# Fitting a nanobody to a cupin domain

How does a binder grip a surface where nonpolar side chains, charges of both signs and glycine-rich loops lie side by side? That is the problem posed by this site on a cupin domain-containing protein from Actinomycetota. Covering nonpolar groups is generally favorable, but covering a charge or a polar backbone group has a cost unless it finds a partner.

The target sequence is: MAEYTVVKISEVADQAANLGHDPEQFEIRFLRNDLGCEHCGVSLARYSPGFAADGHSHNQQEEIYLLVSGRAQALVGENEVVELEPWTAIRVPPETPRALRGVGEEDAIFVKIGAPNTGPGDGRGVPEGFGWQD

The starting nanobody is: AVQLQASGGGFVQPGGSLRLSCAASGFTFSYAIINWFRQAPGKEREFVSEIRGAGGSTYYADSVKGRFTISRDNSKNTVYLQMNSLRAEDTATYYCAKKGYDIDGRNSFYYWGQGTQVTVSS

The two are predicted to dock like this:
């Protein structure tokens, strides 16, 4: 018998403040535990216009960012800027430095996916010079 | 870019006090979670204290609880560590760090600043 779990994202708490972010600028709802995922993480994130998250990379975790609504940019690698429009996904290999920001006049809404689930220490900072150039 | 600079270290006798400062820039400071860590020669870097953003909840390693106080001044983008009743085992390089989380919030990682040396000796 296949088991399954259904989660309404609206019922999952926004963790922005608990994780050190201003809830007016950023929203994040983690679905992994509510769904009972064994191998991946899934979250919903909202970036207000102009909000940019800090850059990072990983040792093992591959990540996919799917923009569902609004407009955004990804900064990847050696400060390459990738424009994102709704229903566009970008995959980032673990070691590639990356950051996202909302652009335009509306909130950017992402679904974020990462695998495998890693232990502590998988996250990394970015090389000197990585950053938005404007 | 996240930037953190620890300062205020020095030489002090046992029982003395020091106040460390961590100046921060490149991120929204008032919400950020800032930690102090320390590393003595030949040992792994260890947690000392944490201060959270709004609400200002604080946490301490058992070895420093009651002697060290972490605080923040959001108008100066600065976190402090007041260290009282210092002991020889407090000798270490002290680092401040900004805490980050992965996409599921289960794994934390840190953006590290440069450290400041604290030496407690007779």
């Amino acid at each position: 018998m296949a088991e399954y779990t259904v989660v309404k994202i609206s019922e999952v708490a926004d963790q922005a403040a608990n994780l050190g972010h201003d809830p007016e600028q950023f929203e994040i709802r983690f679905l992994r535990n509510d769904l009972g995922c064994e191998h991946c993480g899934v979250s919903l994130a909202r970036y207000s216009p102009g909000f940019a998250a800090d850059g990072h990379s990983h040792n093992q975790q591959e990540e996919i960012y799917l923009l569902v609504s609004g407009r955004a940019q990804a900064l990847v690698g050696e400060n390459e800027v990738v424009e994102l429009e709704p229903w566009t996904a970008i995959r980032v290999p673990p070691e590639t430095p990356r950051a996202l920001r909302g652009v335009g006049e509306e909130d950017a809404i992402f679904v974020k996916i990462g695998a495998p689930n890693t232990g502590p220490g998988d996250g990394r900072g970015v090389p000197e010079g990585f950053g938005w150039q404007d | 870019a996240v930037q953190l600079q620890a300062s205020g270290g020095g030489f002090v006798q046992p029982g003395g006090s020091l106040r460390l400062s961590c100046a921060a820039s490149g991120f929204t400071f008032s919400y950020a979670i800032i930690n102090w860590f320390r590393q003595a020669p030949g040992k792994e870097r260890e947690f000392v204290s944490e201060i959270r953003g709004a609400g200002g909840s604080t946490y301490y390693a058992d070895s420093v609880k009651g002697r060290f106080t972490i605080s923040r001044d959001n108008s100066k983008n600065t976190v402090y560590l007041q260290m009282n009743s210092l002991r020889a085992e407090d000798t270490a390089t002290y680092y401040c760090a900004k805490k980050g989380y992965d996409i599921d919030g289960r794994n934390s990682f840190y953006y590290w600043g440069q450290g400041t040396q604290v030496t407690v000796s007779s």

Every structure and every change in binding here comes from computation, with nothing measured in a laboratory. Each variant is built on the best design so far, called the reference, and compared with it. Numbering is sequential along each chain and follows no antibody scheme. CDR1, CDR2 and CDR3 are the nanobody's binding loops.

## 1. What happens with methionine in place of Thr28, histidine in place of Ile33 and tyrosine in place of Ile103?

The combination is predicted to diminish binding sharply, and no reliable bound structure emerges. In the reference, CDR1's Thr28 grazes target Gln25 and its Ile33 covers target Leu19 and Gly20, while CDR3's Ile103 lies against target Glu63, Lys112 and Ile113. Larger, more polar rings may fit poorly where the isoleucines sit, but no single replacement can be blamed.

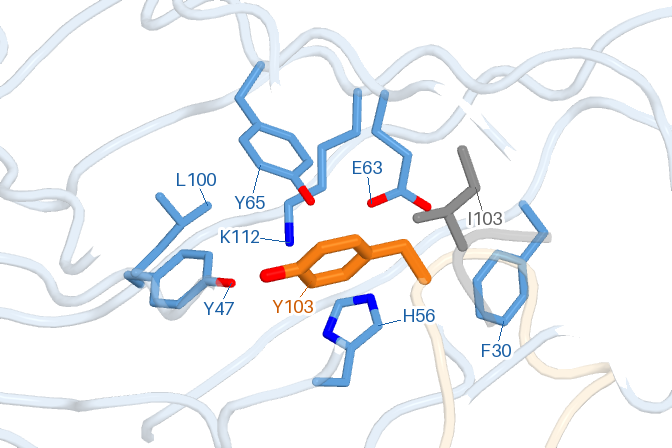
Tyrosine (orange) in place of Ile103 (gray), with target residues in blue, including Phe30, Glu63 and Lys112. Throughout, dashed lines are the polar contacts of just the one model drawn; some don't hold up in repeat predictions, and the text doesn't count them.

## 2. What does threonine in place of Lys98 do?

It is predicted to diminish binding greatly. Lys98, at the base of CDR3, forms a salt bridge with target Asp54, and the variant cannot be placed with confidence. Threonine is short and neutral, so the lost charge pair is a likely cause.

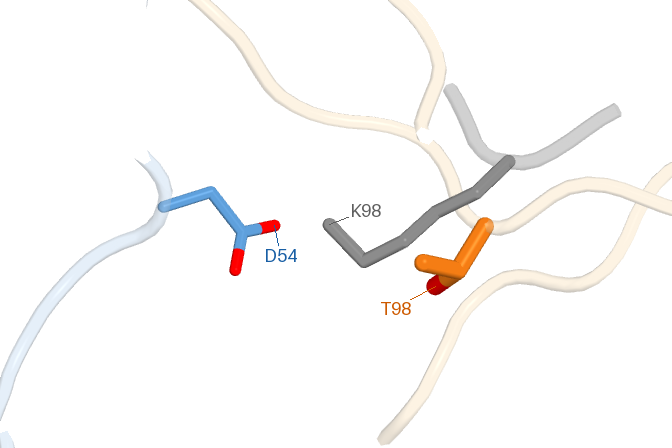
Threonine in place of Lys98, with target Asp54.

## 3. How do lysine in place of Tyr31 and glutamine in place of Ile103 fare?

Predicted binding is much diminished. Tyr31 of CDR1 rests along the target loop from Gly20 to Pro23, and binder Ile103 packs against target strands. Both give way to flexible polar side chains that may cover these surfaces less well, although the variant's position is too uncertain to tell.

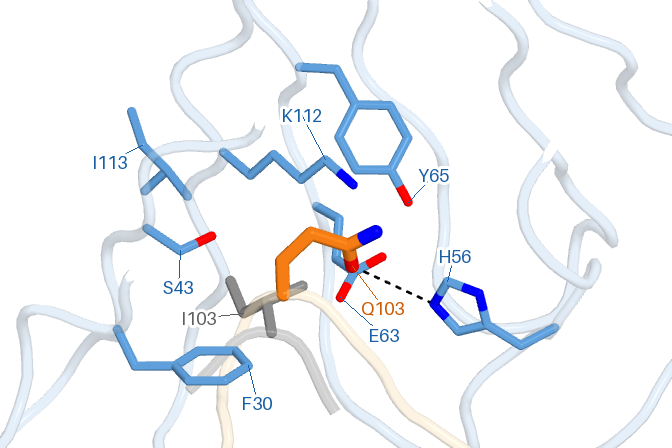
Glutamine in place of Ile103, with target residues including Ser43, Glu63 and Lys112.

## 4. What comes of leucine in place of Ile103, proline in place of Ser108 and tryptophan in place of Phe109?

These CDR3 replacements are predicted to boost binding, and the variant becomes the reference. Leu103 loses a backbone hydrogen bond to target Ser43 but keeps the isoleucine's packing partners and adds target Gly114. Trp109 retains target His56 and Gly123 and also meets Arg124, while binder Tyr111 gains packing against target Gly55 and Gly125.

Position 108 has no lasting contact before or after, though proline may stiffen the loop. A closer overall fit could explain the gain, which belongs to the three replacements together.

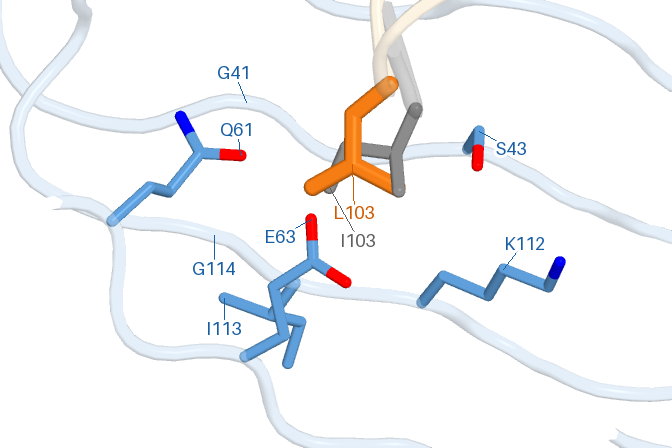
Leucine in place of Ile103, with target residues including Glu63, Lys112, Ile113 and Gly114.

## 5. What is the effect of phenylalanine in place of Tyr31?

The replacement is predicted to diminish binding severely. Both rings lie against target His21, Asp22 and Pro23, so the contacts do not explain the loss. Tyrosine's hydroxyl is the only chemical difference and appears to matter, even without an identified hydrogen bond.

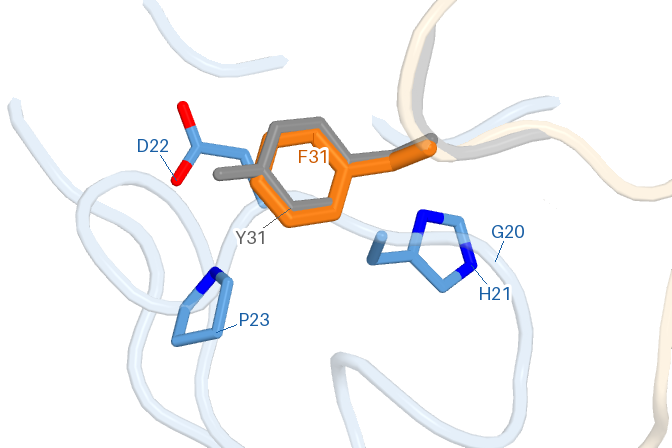
Phenylalanine in place of Tyr31, with target Gly20, His21, Asp22 and Pro23.

## 6. How does binding respond to tyrosine in place of Asn107?

A boost is predicted, and Tyr107 is carried forward. The asparagine hydrogen-bonds to the backbone of target Thr118 and rests on Gly119 and Pro120. Tyrosine gives up the bond but keeps the packing, and its flat ring plausibly suits a glycine and proline surface better. Elsewhere, binder Leu103 reaches target Gly41 and binder Arg106 gains a hydrogen bond to target Asn117.

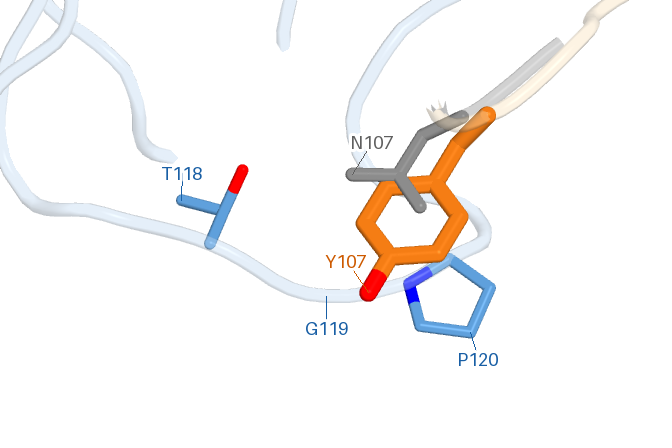
Tyrosine in place of Asn107, with target Thr118, Gly119 and Pro120.

## 7. What about phenylalanine in place of Tyr31, leucine in place of Arg52 and valine in place of Gly105?

Together they are predicted to diminish binding heavily, leaving no dependable complex. Leucine cannot reproduce the hydrogen bond from CDR2's Arg52 to the backbone of target Asn18, and valine adds bulk where Gly105 skims target Phe30. Phe31 is already costly alone, so the part played by the other two is unknown.

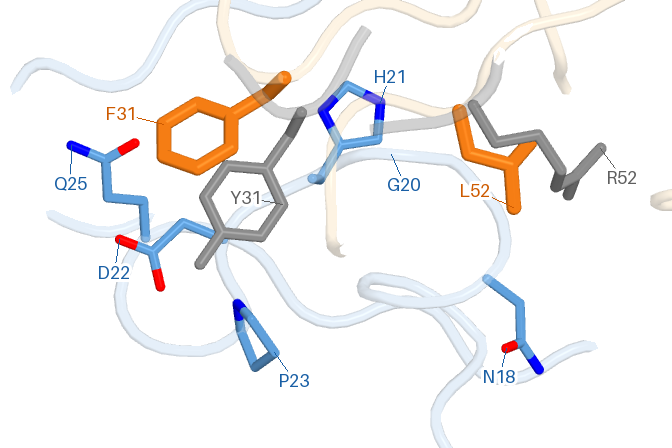
Phenylalanine in place of Tyr31 and leucine in place of Arg52, with target residues including Asn18, His21 and Pro23.

## 8. What does phenylalanine in place of Trp109 do?

Predicted binding stays about level, and the reference keeps tryptophan. The smaller ring meets the same target residues, His56, Gly123 and Arg124. Either aromatic seems adequate, which suggests that the gain in variant 4 owes more to its other replacements.

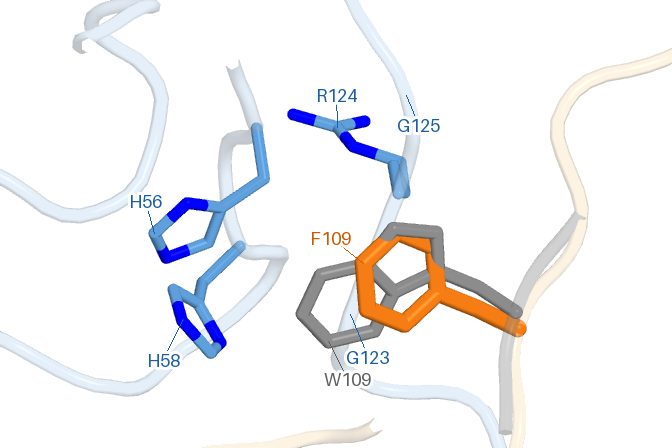
Phenylalanine in place of Trp109, with target residues including His56, Gly123 and Arg124.

## 9. How do arginine in place of Tyr31, phenylalanine in place of Tyr101 and serine in place of Gly105 fare?

They are predicted to diminish binding steeply, and the new contacts cannot be trusted. In the reference, binder Tyr101 leans on target Leu19 and binder Gly105 brushes target Phe30. Removing the Tyr31 ring from its target loop is a plausible cause, though it is not isolated here.

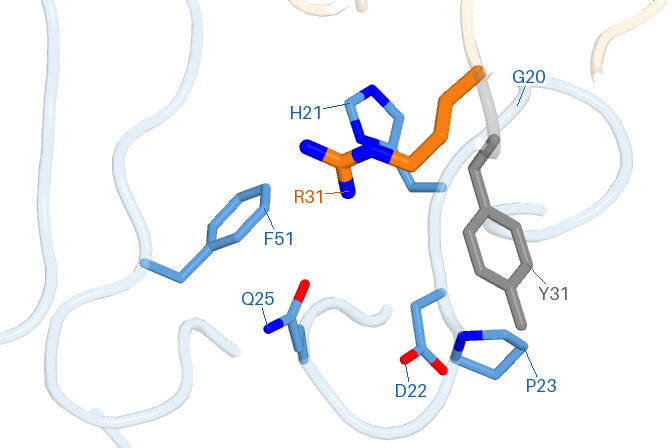
Arginine in place of Tyr31, with target residues including His21, Asp22 and Pro23.

## 10. What follows from leucine in place of Tyr31 and histidine in place of Tyr111?

Modelled binding is greatly diminished, with no clear placement for the variant. Binder Tyr111 covers target Asp54, Gly55 and Gly125 and hydrogen-bonds to the Gly55 backbone. Histidine may be too short to do both jobs, but the loss of Tyr31 could also account for the result.

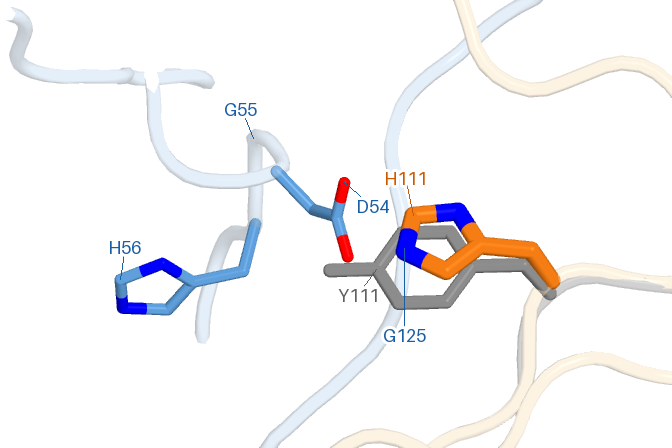
Histidine in place of Tyr111, overlaid on the reference's bound position, with target Asp54, Gly55, His56 and Gly125.

## 11. What happens with glycine in place of Arg106?

This is predicted to diminish binding drastically. Arg106 sits close to the like charge of target Arg32, yet it also packs against that residue and hydrogen-bonds to target Asn117 and the Thr118 backbone. The variant has no well-defined bound arrangement. Losing the side chain, and perhaps loosening CDR3, seems to outweigh any relief from repulsion.

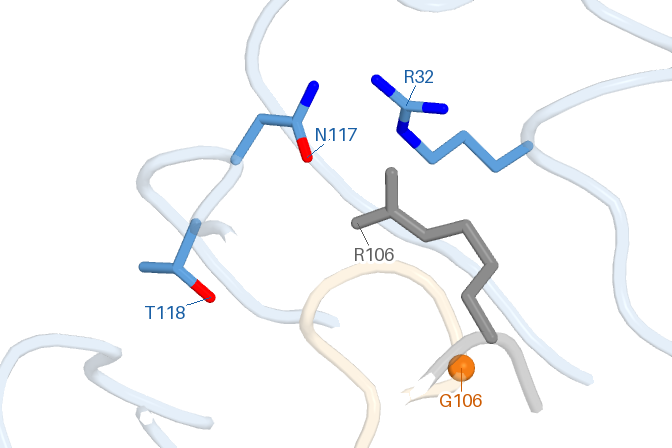
Glycine in place of Arg106, overlaid on the reference's bound position, with target Arg32, Asn117 and Thr118.

## 12. What about serine in place of Ala32 and glycine in place of Asp102?

The pair is predicted to boost binding, and both enter the reference. Before and after, binder position 32 only grazes target Gly20, as position 102 does target Phe30. Binder Arg106 even loses its hydrogen bond to target Asn117, so the contacts offer no explanation. Glycine might ease a turn in CDR3 or spare the cost of partly burying a charge, but its effect cannot be separated from serine's.

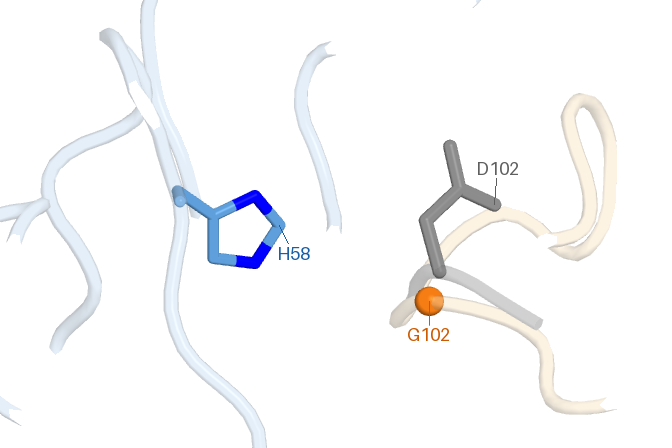
Glycine in place of Asp102, with target His58.

## 13. What comes of serine in place of Thr28, histidine in place of Tyr31 and leucine in place of Gly105?

Predicted binding diminishes by a wide margin. Ser28 drops the threonine's hydrogen bond to target Gln25. His31 bonds to that glutamine instead but lacks the tyrosine's packing on target His21, Asp22 and Pro23. Leu105 turns glycine's glancing contacts into packing against target Gln15, Leu19 and Phe30.

Meanwhile, binder Leu103 trades target Glu63 for Gly114, and binder Val2 and Tyr111 lose their packing on target Asp54. The new contacts may come at the expense of the wider fit.

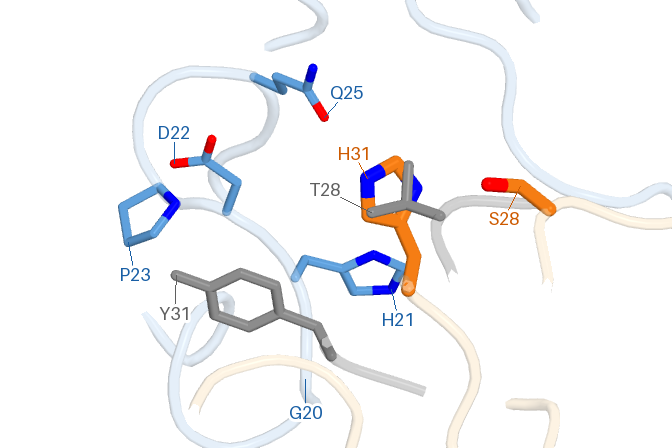
Histidine in place of Tyr31 and serine in place of Thr28, with target Gly20 through Pro23 and Gln25.

## 14. How does binding respond to proline in place of both Tyr31 and Gly105, with arginine in place of Tyr107?

It is predicted to diminish sharply, and the complex is too uncertain to interpret. Two aromatic rings leave their target loops, including the one over target Gly119 and Pro120. The prolines may also distort CDR1 and CDR3, so several causes are possible.

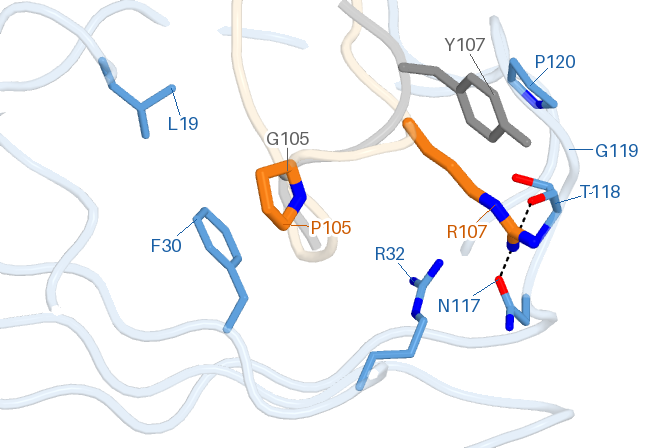
Arginine in place of Tyr107 and proline in place of Gly105, with target residues including Phe30, Arg32 and Pro120.

## 15. What is the effect of phenylalanine in place of Tyr101?

Binding is predicted to be essentially unchanged, so Tyr101 stays. Either ring rests on target Leu19, and an added contact between binder Tyr107 and target Thr118 brings no evident benefit. Unlike the hydroxyl of Tyr31, this one appears dispensable.

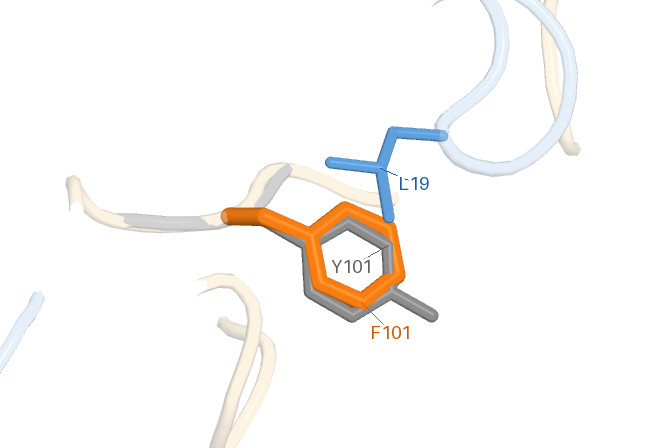
Phenylalanine in place of Tyr101, with target Leu19.

## 16. What follows from lysine in place of Tyr31, histidine in place of Arg106 and methionine in place of Tyr107?

The set is predicted to diminish binding severely and yields no credible bound structure. The original side chains cover target His21 through Pro23, Arg32, and Gly119 with Pro120, respectively. The replacements probably weaken this packing, though their individual shares are unknown.

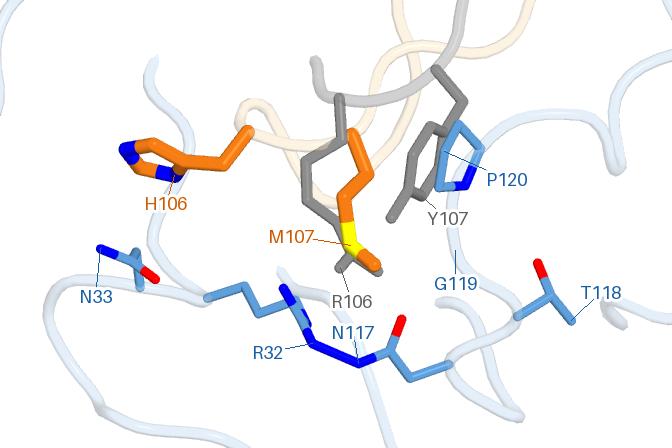
Histidine in place of Arg106 and methionine in place of Tyr107, with target residues including Arg32, Gly119 and Pro120.

## 17. What does glutamate in place of Trp109 do?

It greatly diminishes predicted binding, leaving the nanobody's position unresolved. Tryptophan spreads over target His56, Gly123 and Arg124. Since phenylalanine serves about equally well, this patch seems to need a broad nonpolar face, and a possible charge pair with the arginine appears to be no substitute.

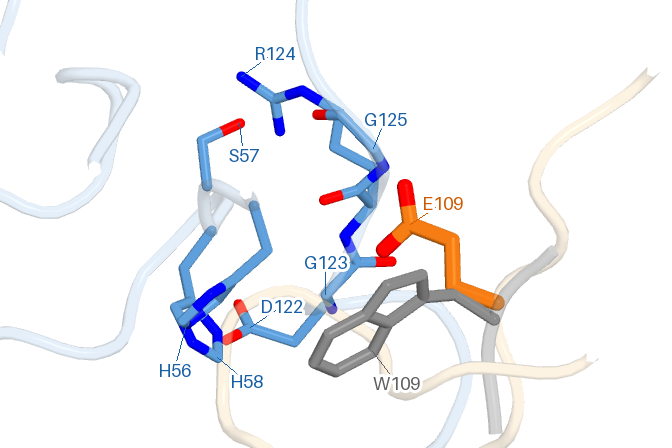
Glutamate in place of Trp109, overlaid on the reference's bound position, with target residues including His56, Gly123 and Arg124.

## Which design comes out ahead?

Variant 12 does, with predicted binding far stronger than at the start. It carries Ser32, Gly102, Leu103, Tyr107, Pro108 and Trp109, and its interface is modelled with confidence.

Its sequence is: AVQLQASGGGFVQPGGSLRLSCAASGFTFSYSIINWFRQAPGKEREFVSEIRGAGGSTYYADSVKGRFTISRDNSKNTVYLQMNSLRAEDTATYYCAKKGYGLDGRYPWYYWGQGTQVTVSS

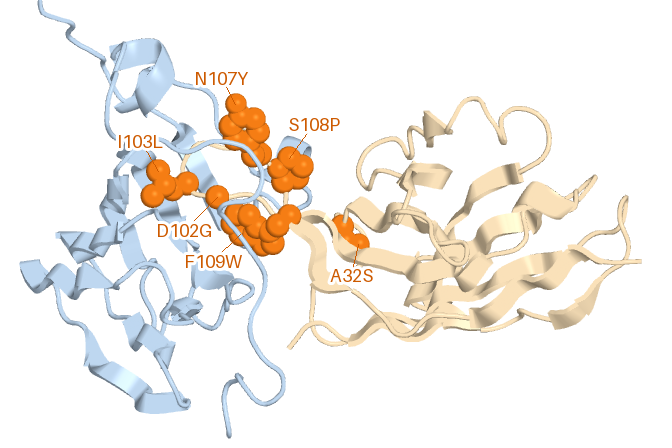
The final complex, with the target pale blue, the binder pale orange and the side chains that differ from the start as orange spheres.

## What does this target want from a binder?

The predictions favor aromatic side chains spread across the site: tyrosine at 31 on target His21 through Pro23, tyrosine at 107 on target Gly119 and Pro120, tryptophan or phenylalanine at 109 by target His56, and tyrosine or phenylalanine at 101 on target Leu19. They also favor binder Lys98 paired with target Asp54, and binder Arg106 over glycine despite the neighboring positive charge.

The best design also sets Leu103 against the target's strands, Ile33 on target Leu19 and Asp104 in a salt bridge with target Arg32, while its Arg52 and Tyr111 hydrogen-bond to target backbone. None of these is tested alone, nor are Ser32, Gly102 and Pro108.

The predictions argue against removing the hydroxyl at binder position 31, breaking the salt bridge at 98, stripping the side chain from 106 or placing an acid at 109.